User: Which surface of the bacterial YgiT-type zinc finger domain-containing protein does this 94-residue minibinder cover?

Target: MMKYDPCEYCDGQVKKQNVRVDHWWKSKLVVIENVPVGVCSRCGERYYEADILRRLDRIAQGEVASVRQMKISVADYRRIMAA

Starting binder: SFMEELLERNKEVALKAIEEALKRMNIPYESIEVKKEKIDPDKVVIRFVVKKKDGEPIRFVLIFSPEGNIIAAYKEEGEDFLKELTAIVEKRLQ

Folding the sequences together gives this model.
Amino acid sequence: MMKYDPCEYCDGQVKKQNVRVDHWWKSKLVVIENVPVGVCSRCGERYYEADILRRLDRIAQGEVASVRQMKISVADYRRIMAA
Amino acid sequence: SFMEELLERNKEVALKAIEEALKRMNIPYESIEVKKEKIDPDKVVIRFVVKKKDGEPIRFVLIFSPEGNIIAAYKEEGEDFLKELTAIVEKRLQ
């Protein structure tokens, strides 16, 4: 069982949570769900074990049992609708 | 003490690794600062600030255990830097 110290920035409680990581690898976005990280309940600072970070890269390279696809919207702030 | 030696060794390795990671990612910087060092019974904690030439500073924490485990903390959008940095640190500590 891994214990986290209080957050290094705000002294909030850091708890292990499963989070979504929008992981960029070689200019493409891979959305990785259920990544176990420490999350500060007060400020949201994320604490990543190094082996987890390496696994995100391996997942982006295809070392995962399955991948589902999703469509994302891309908008351009400069193209805001005029009144 | 052993934990003090662990702190000093890992700090020196981390500083070099931070510089290497910034160069690999083409992030121009002015300085790399150690803001805090903490020794707990089972880990050492080092807080860093990188003052970039442009934009907001990069603020992050590295936590080292005597067994060689590394935990890195940065805001959600910093994991690419942390990935690069921790890979370099682990290689240099081998």

Reply: The site spans the target's strands at Val21 to Trp24 and Gly44 to Glu49, a helical stretch from Ala50 to Asp57, and loop residues Asp5, Glu8 and Tyr9. The starting binder, our initial reference, cannot be placed on it reliably. Every structure and binding effect discussed here is computed, not measured.

User: What does R47P do, in the binder's second strand?

Reply: It is expected to hurt. Proline generally disrupts strands, though neither version docks clearly enough for contacts to explain the result.

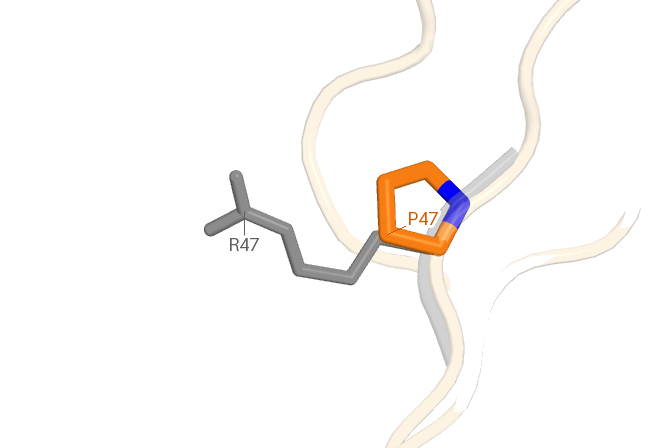
R47P, with the old binder overlaid on the new pose, the old side chain gray and the new orange; target residues, blue when shown, are out of range. Only one of the repeated predictions is pictured each time, with dashes for its possible hydrogen bonds; the text goes by what most predictions agree on, which may be fewer bonds.

User: And I71H, in the fourth strand?

Reply: The modelled interaction gets weaker. A polar ring replaces a hydrophobic side chain, but with the placement uncertain, the cause is unclear.

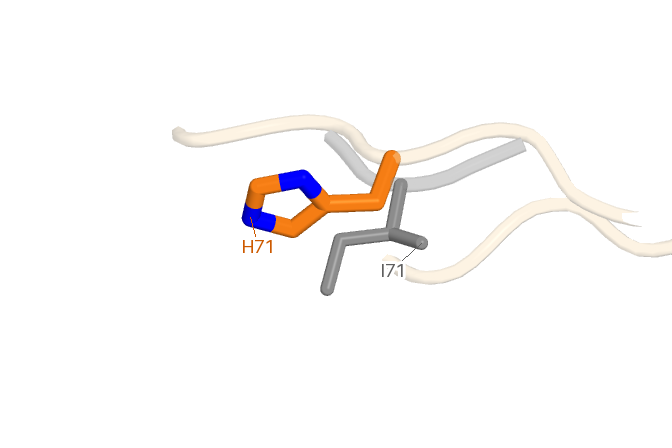
I71H, with the old binder overlaid on the new pose and no target residue nearby.

User: What about F60W, in the third strand?

Reply: This is expected to be a weaker binder. The larger ring may fit poorly, although there are no dependable contacts to check.

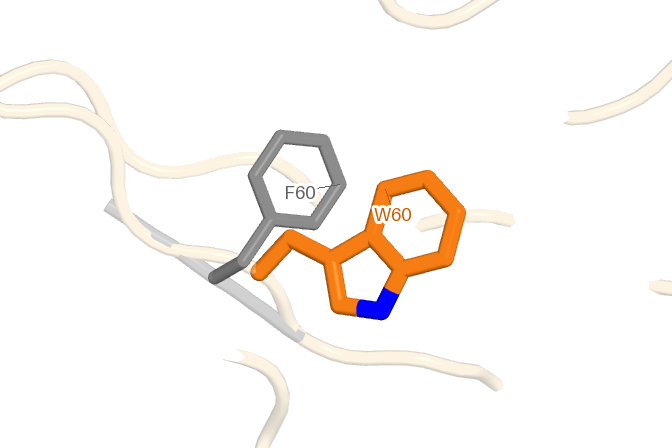
F60W in overlaid binders, with no target residue in range.

User: How does V45I fare, in the second strand?

Reply: The modelled interaction stays about the same. The extra carbon leaves the docking unresolved, and the swap is not kept.

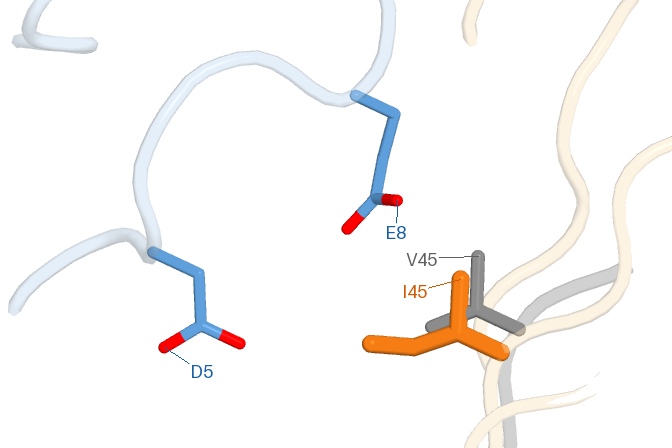
V45I beside target Asp5 and Glu8.

User: Suppose one trial combines F60L, I71V, K75R and L82P.

Reply: Together they are predicted to destabilize the complex. Proline could distort the binder's second helix, but no swap is isolated and the pose remains uncertain.

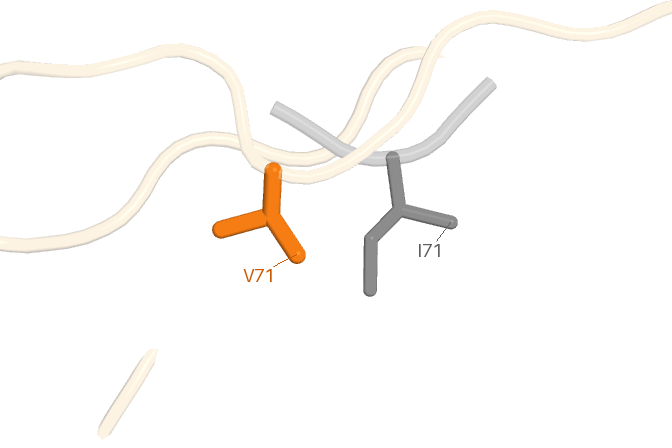
I71V in overlaid binders, with no target residue close enough to draw.

User: What comes of A72G, in the fourth strand?

Reply: It is expected to hurt. Glycine may loosen the strand, an inference from general chemistry alone.

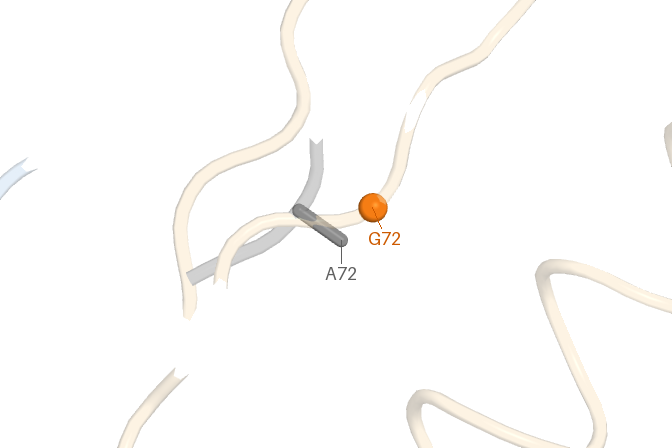
A72G in overlaid binders, without nearby target residues.

User: And E76P, at the start of the second helix?

Reply: It is expected to make little difference. A helix's first turn often tolerates proline, but the binder still has no settled position.

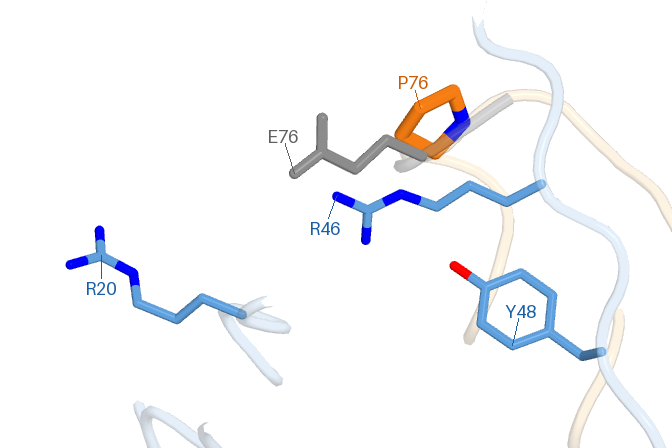
E76P with target Arg20, Arg46 and Tyr48.

User: What about I70D, in the fourth strand?

Reply: The modelled interaction gets weaker. Aspartate adds charge and suits strands less than isoleucine, but no trustworthy contacts show whether either matters.

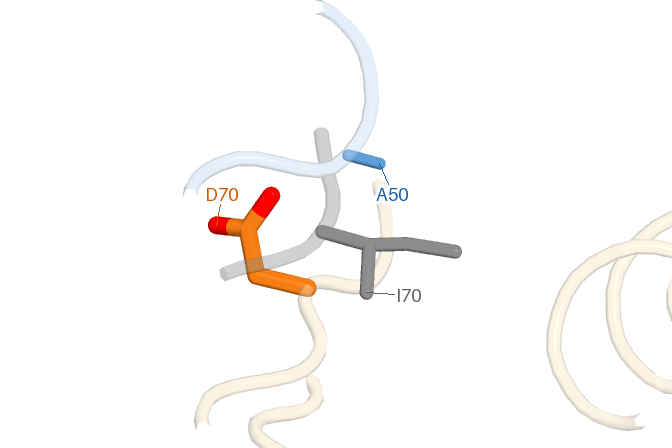
I70D near target Ala50.

User: How do R47K, E76P, E79V and L82V do together?

Reply: This variant is expected to be a weaker binder. It alters the second strand and second helix, and without reliable docking the cause stays open.

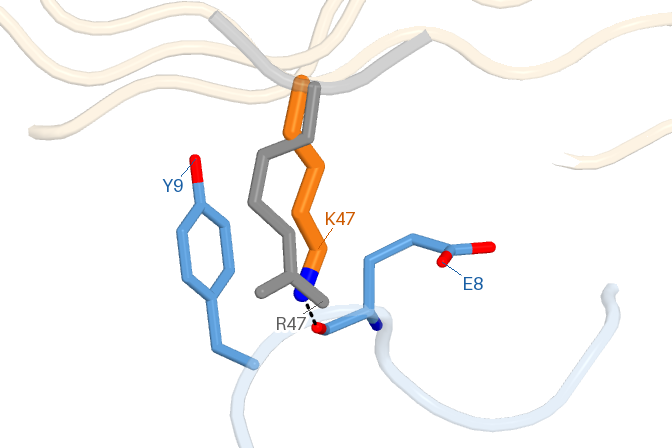
R47K beside target Glu8 and Tyr9.

User: What does reversing a charge with E76K do?

Reply: Predicted binding is essentially unchanged, as with proline there. The placement is still doubtful, and the starting design remains the reference.

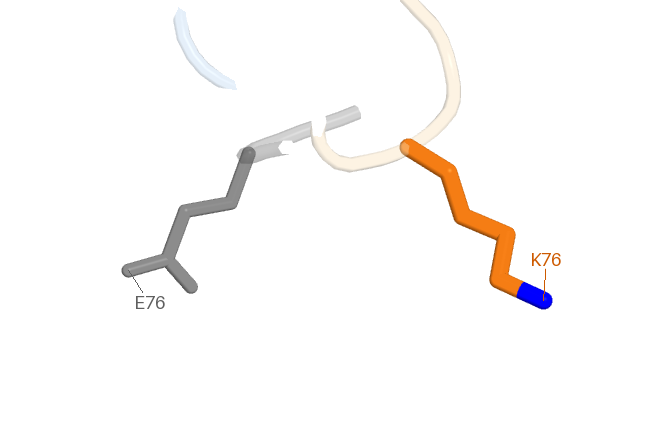
E76K in overlaid binders, with no target residue within reach.

User: And Y74T, in the fourth strand?

Reply: It is predicted to stabilize the complex, and becomes the reference. The binder now takes a defined pose, with its Thr74 hydrogen bonding backbone to backbone with target Arg46. Threonine favors strands, and removing the bulky ring may let the two backbones meet.

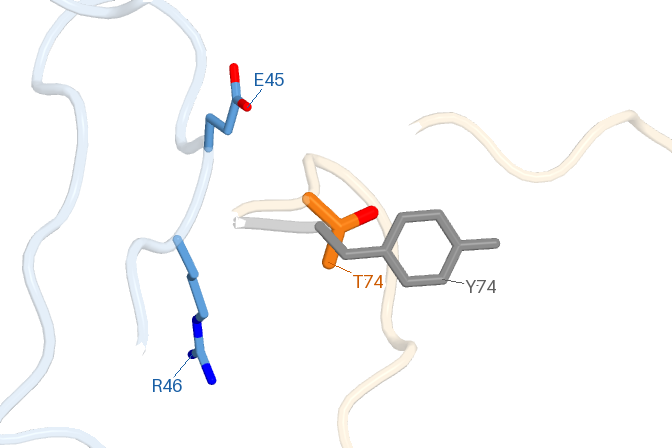
Y74T with target Glu45 and Arg46.

User: What does K83I do, in the second helix?

Reply: The modelled interaction gets much stronger. Binder Lys83 lies against target His23, Leu53 and Asp57, forming a salt bridge with the last. Isoleucine gives up the bridge, keeps those neighbors and also reaches target Leu56, suggesting that this patch rewards hydrophobic packing over charge pairing.

Elsewhere, binder Lys43 shifts from packing against target Asp5 to gaining a salt bridge with Glu8, and binder Val61 meets target Tyr9 as binder Lys75 leaves it. The swap is carried forward.

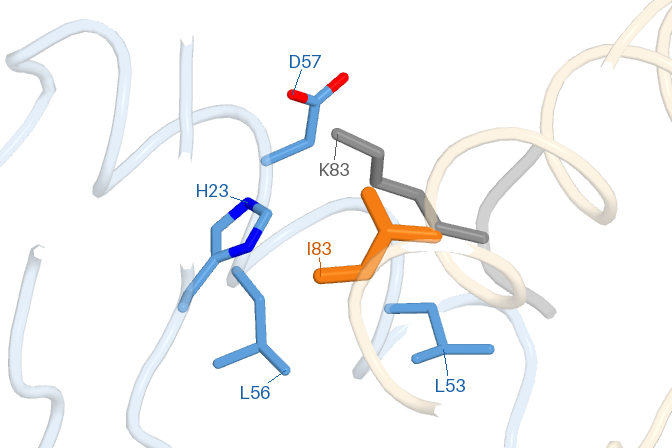
K83I among target His23, Leu53, Leu56 and Asp57.

User: How about R47I?

Reply: It is expected neither to help nor to hurt. Binder Arg47 hydrogen bonds to the backbone of target Glu8 and rests on Tyr9, whereas isoleucine only grazes them. Binder Arg59 now leans on that tyrosine, perhaps compensating. The reference stays.

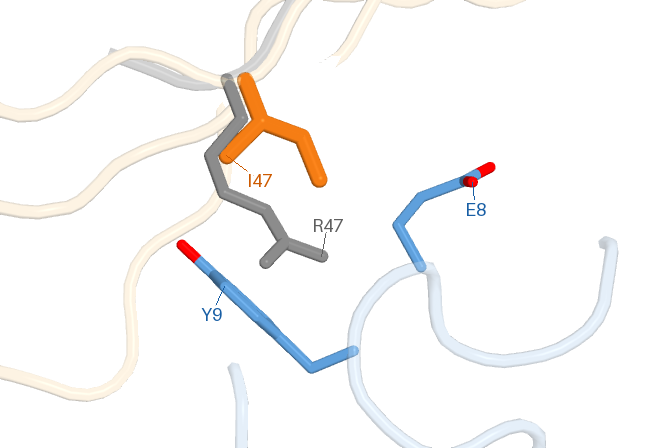
R47I next to target Glu8 and Tyr9.

User: What happens with K43Y, V45M, R47F and K75R?

Reply: They are predicted to destabilize the complex greatly. Binder Tyr43 touches target Tyr4 but loses lysine's salt bridges to target Asp5 and Glu8. Binder Phe47 covers target Glu8 and Tyr9 without arginine's hydrogen bond, while binder Met45 sits on Glu8 as valine does. In a binder loop, Arg75 keeps target Glu45 and adds Tyr9 and Cys43.

The added packing apparently cannot replace charge pairing with the acidic loop, though this trial cannot assign blame to one swap. None is kept.

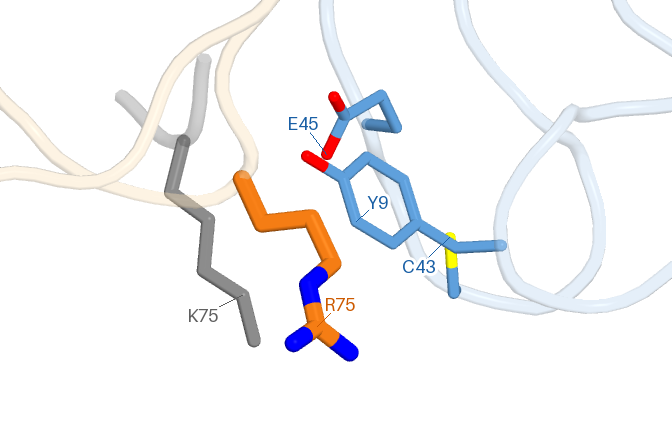
K75R with target Tyr9, Cys43 and Glu45.

User: And I63N, in the third strand?

Reply: That is expected to be a far weaker binder, so it is dropped. Binder Ile63 presses against target Tyr47, and with asparagine the docking becomes uncertain. A short polar side chain probably cannot supply that packing.

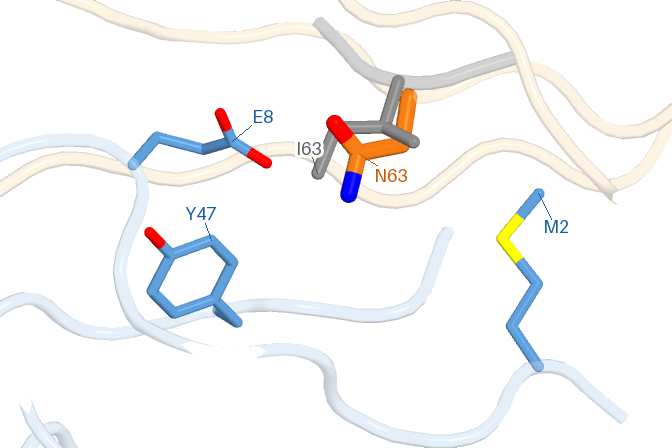
I63N near target Met2, Glu8 and Tyr47.

User: What about E79I, in the second helix?

Reply: It is expected to help, and joins the reference. Binder Glu79 forms a salt bridge with target Arg46 and a hydrogen bond with Tyr48, while touching Val21 and Tyr48. Isoleucine keeps only the packing, so a nonpolar group may suit this spot better. Binder Arg59 also gains a hydrogen bond and packing with target Tyr9, plus a salt bridge to Glu45, which may contribute.

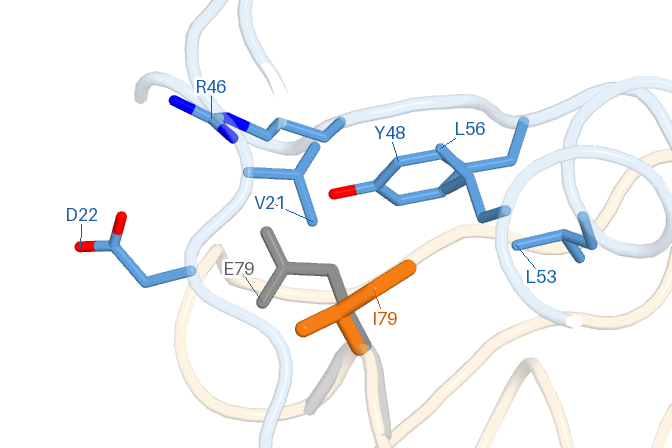
E79I with target Val21, Arg46, Tyr48 and their neighbors.

User: How does I63K fare?

Reply: The modelled interaction is about as strong as before, and the reference stands. Lysine keeps the contact with target Tyr47 and forms salt bridges with target Asp5 and Glu8. Its long hydrocarbon stem may provide what asparagine lacks. However, binder Lys43 loses its bridge to Glu8 and binder Asp40 sits near both target acids, possibly cancelling the gain.

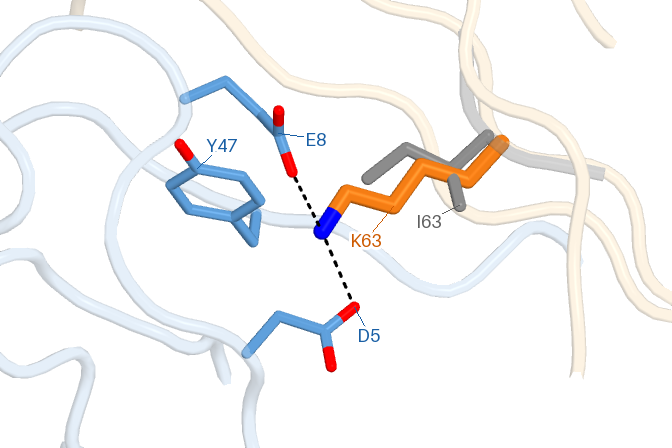
I63K with target Asp5, Glu8 and Tyr47.

User: And a trial of D40K, I71S, E76P and L82I?

Reply: The combination is predicted to stabilize the complex, and becomes the reference. In the binder's first strand, Asp40 has no lasting partner, whereas Lys40 forms salt bridges with target Asp5 and Glu8. Binder Ser71 keeps target Glu49 but lets go of Tyr47. Binder Pro76 still rests on target Arg46, losing both glutamate's salt bridge there and its like-charge approach to target Asp22. Binder Ile82 keeps target Tyr48 and adds Leu53.

Target Glu8 meanwhile loses its bridge to binder Lys43 and its hydrogen bond to binder Arg47. Better charge matching and packing plausibly outweigh the losses, but the credit belongs to the group.

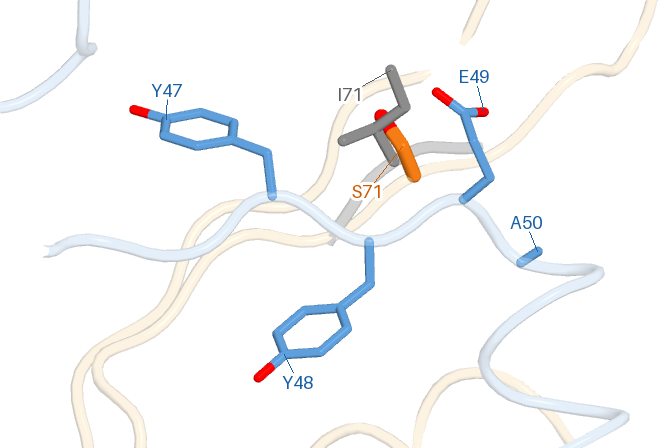
I71S beside target Tyr47, Tyr48, Glu49 and Ala50.

User: Which design comes out best overall?

Reply: The one carrying D40K, I71S, Y74T, E76P, E79I, L82I and K83I, which is expected to be a much stronger binder than the start.

Its sequence: SFMEELLERNKEVALKAIEEALKRMNIPYESIEVKKEKIKPDKVVIRFVVKKKDGEPIRFVLIFSPEGNISAATKPEGIDFIIELTAIVEKRLQ

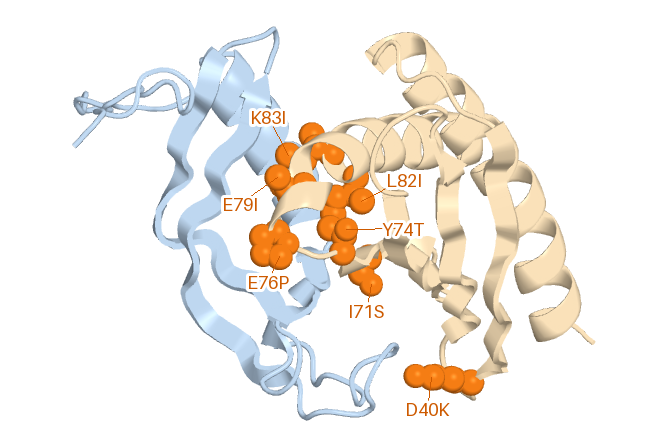
The final complex, with the target pale blue, the binder pale orange and side chains that differ from the start as orange spheres.

User: So what does this target want from a binder?

Reply: The predictions favor a strand that pairs with the target's backbone: binder Ile70, Ala72 and Thr74 bond to target Ala50, Tyr48 and Arg46, with threonine preferred over tyrosine at 74. Nearby, binder position 63 needs enough hydrocarbon to lie against target Tyr47.

They also favor a hydrophobic helix face, with binder Ile79, Ile82 and Ile83 covering target Val21, His23, Tyr48, Leu53 and Leu56, even at the cost of salt bridges. Positive charge suits the target's acidic loop, where binder Lys38, Lys40 and Lys43 meet Asp5 and Glu8, while binder Arg59 engages target Tyr9 and Glu45.

They argue against proline at binder position 47, tryptophan at 60, aspartate at 70, histidine at 71 and glycine at 72. Most disfavored are asparagine at 63 and the combination that replaces basic residues facing the acidic loop with aromatic ones.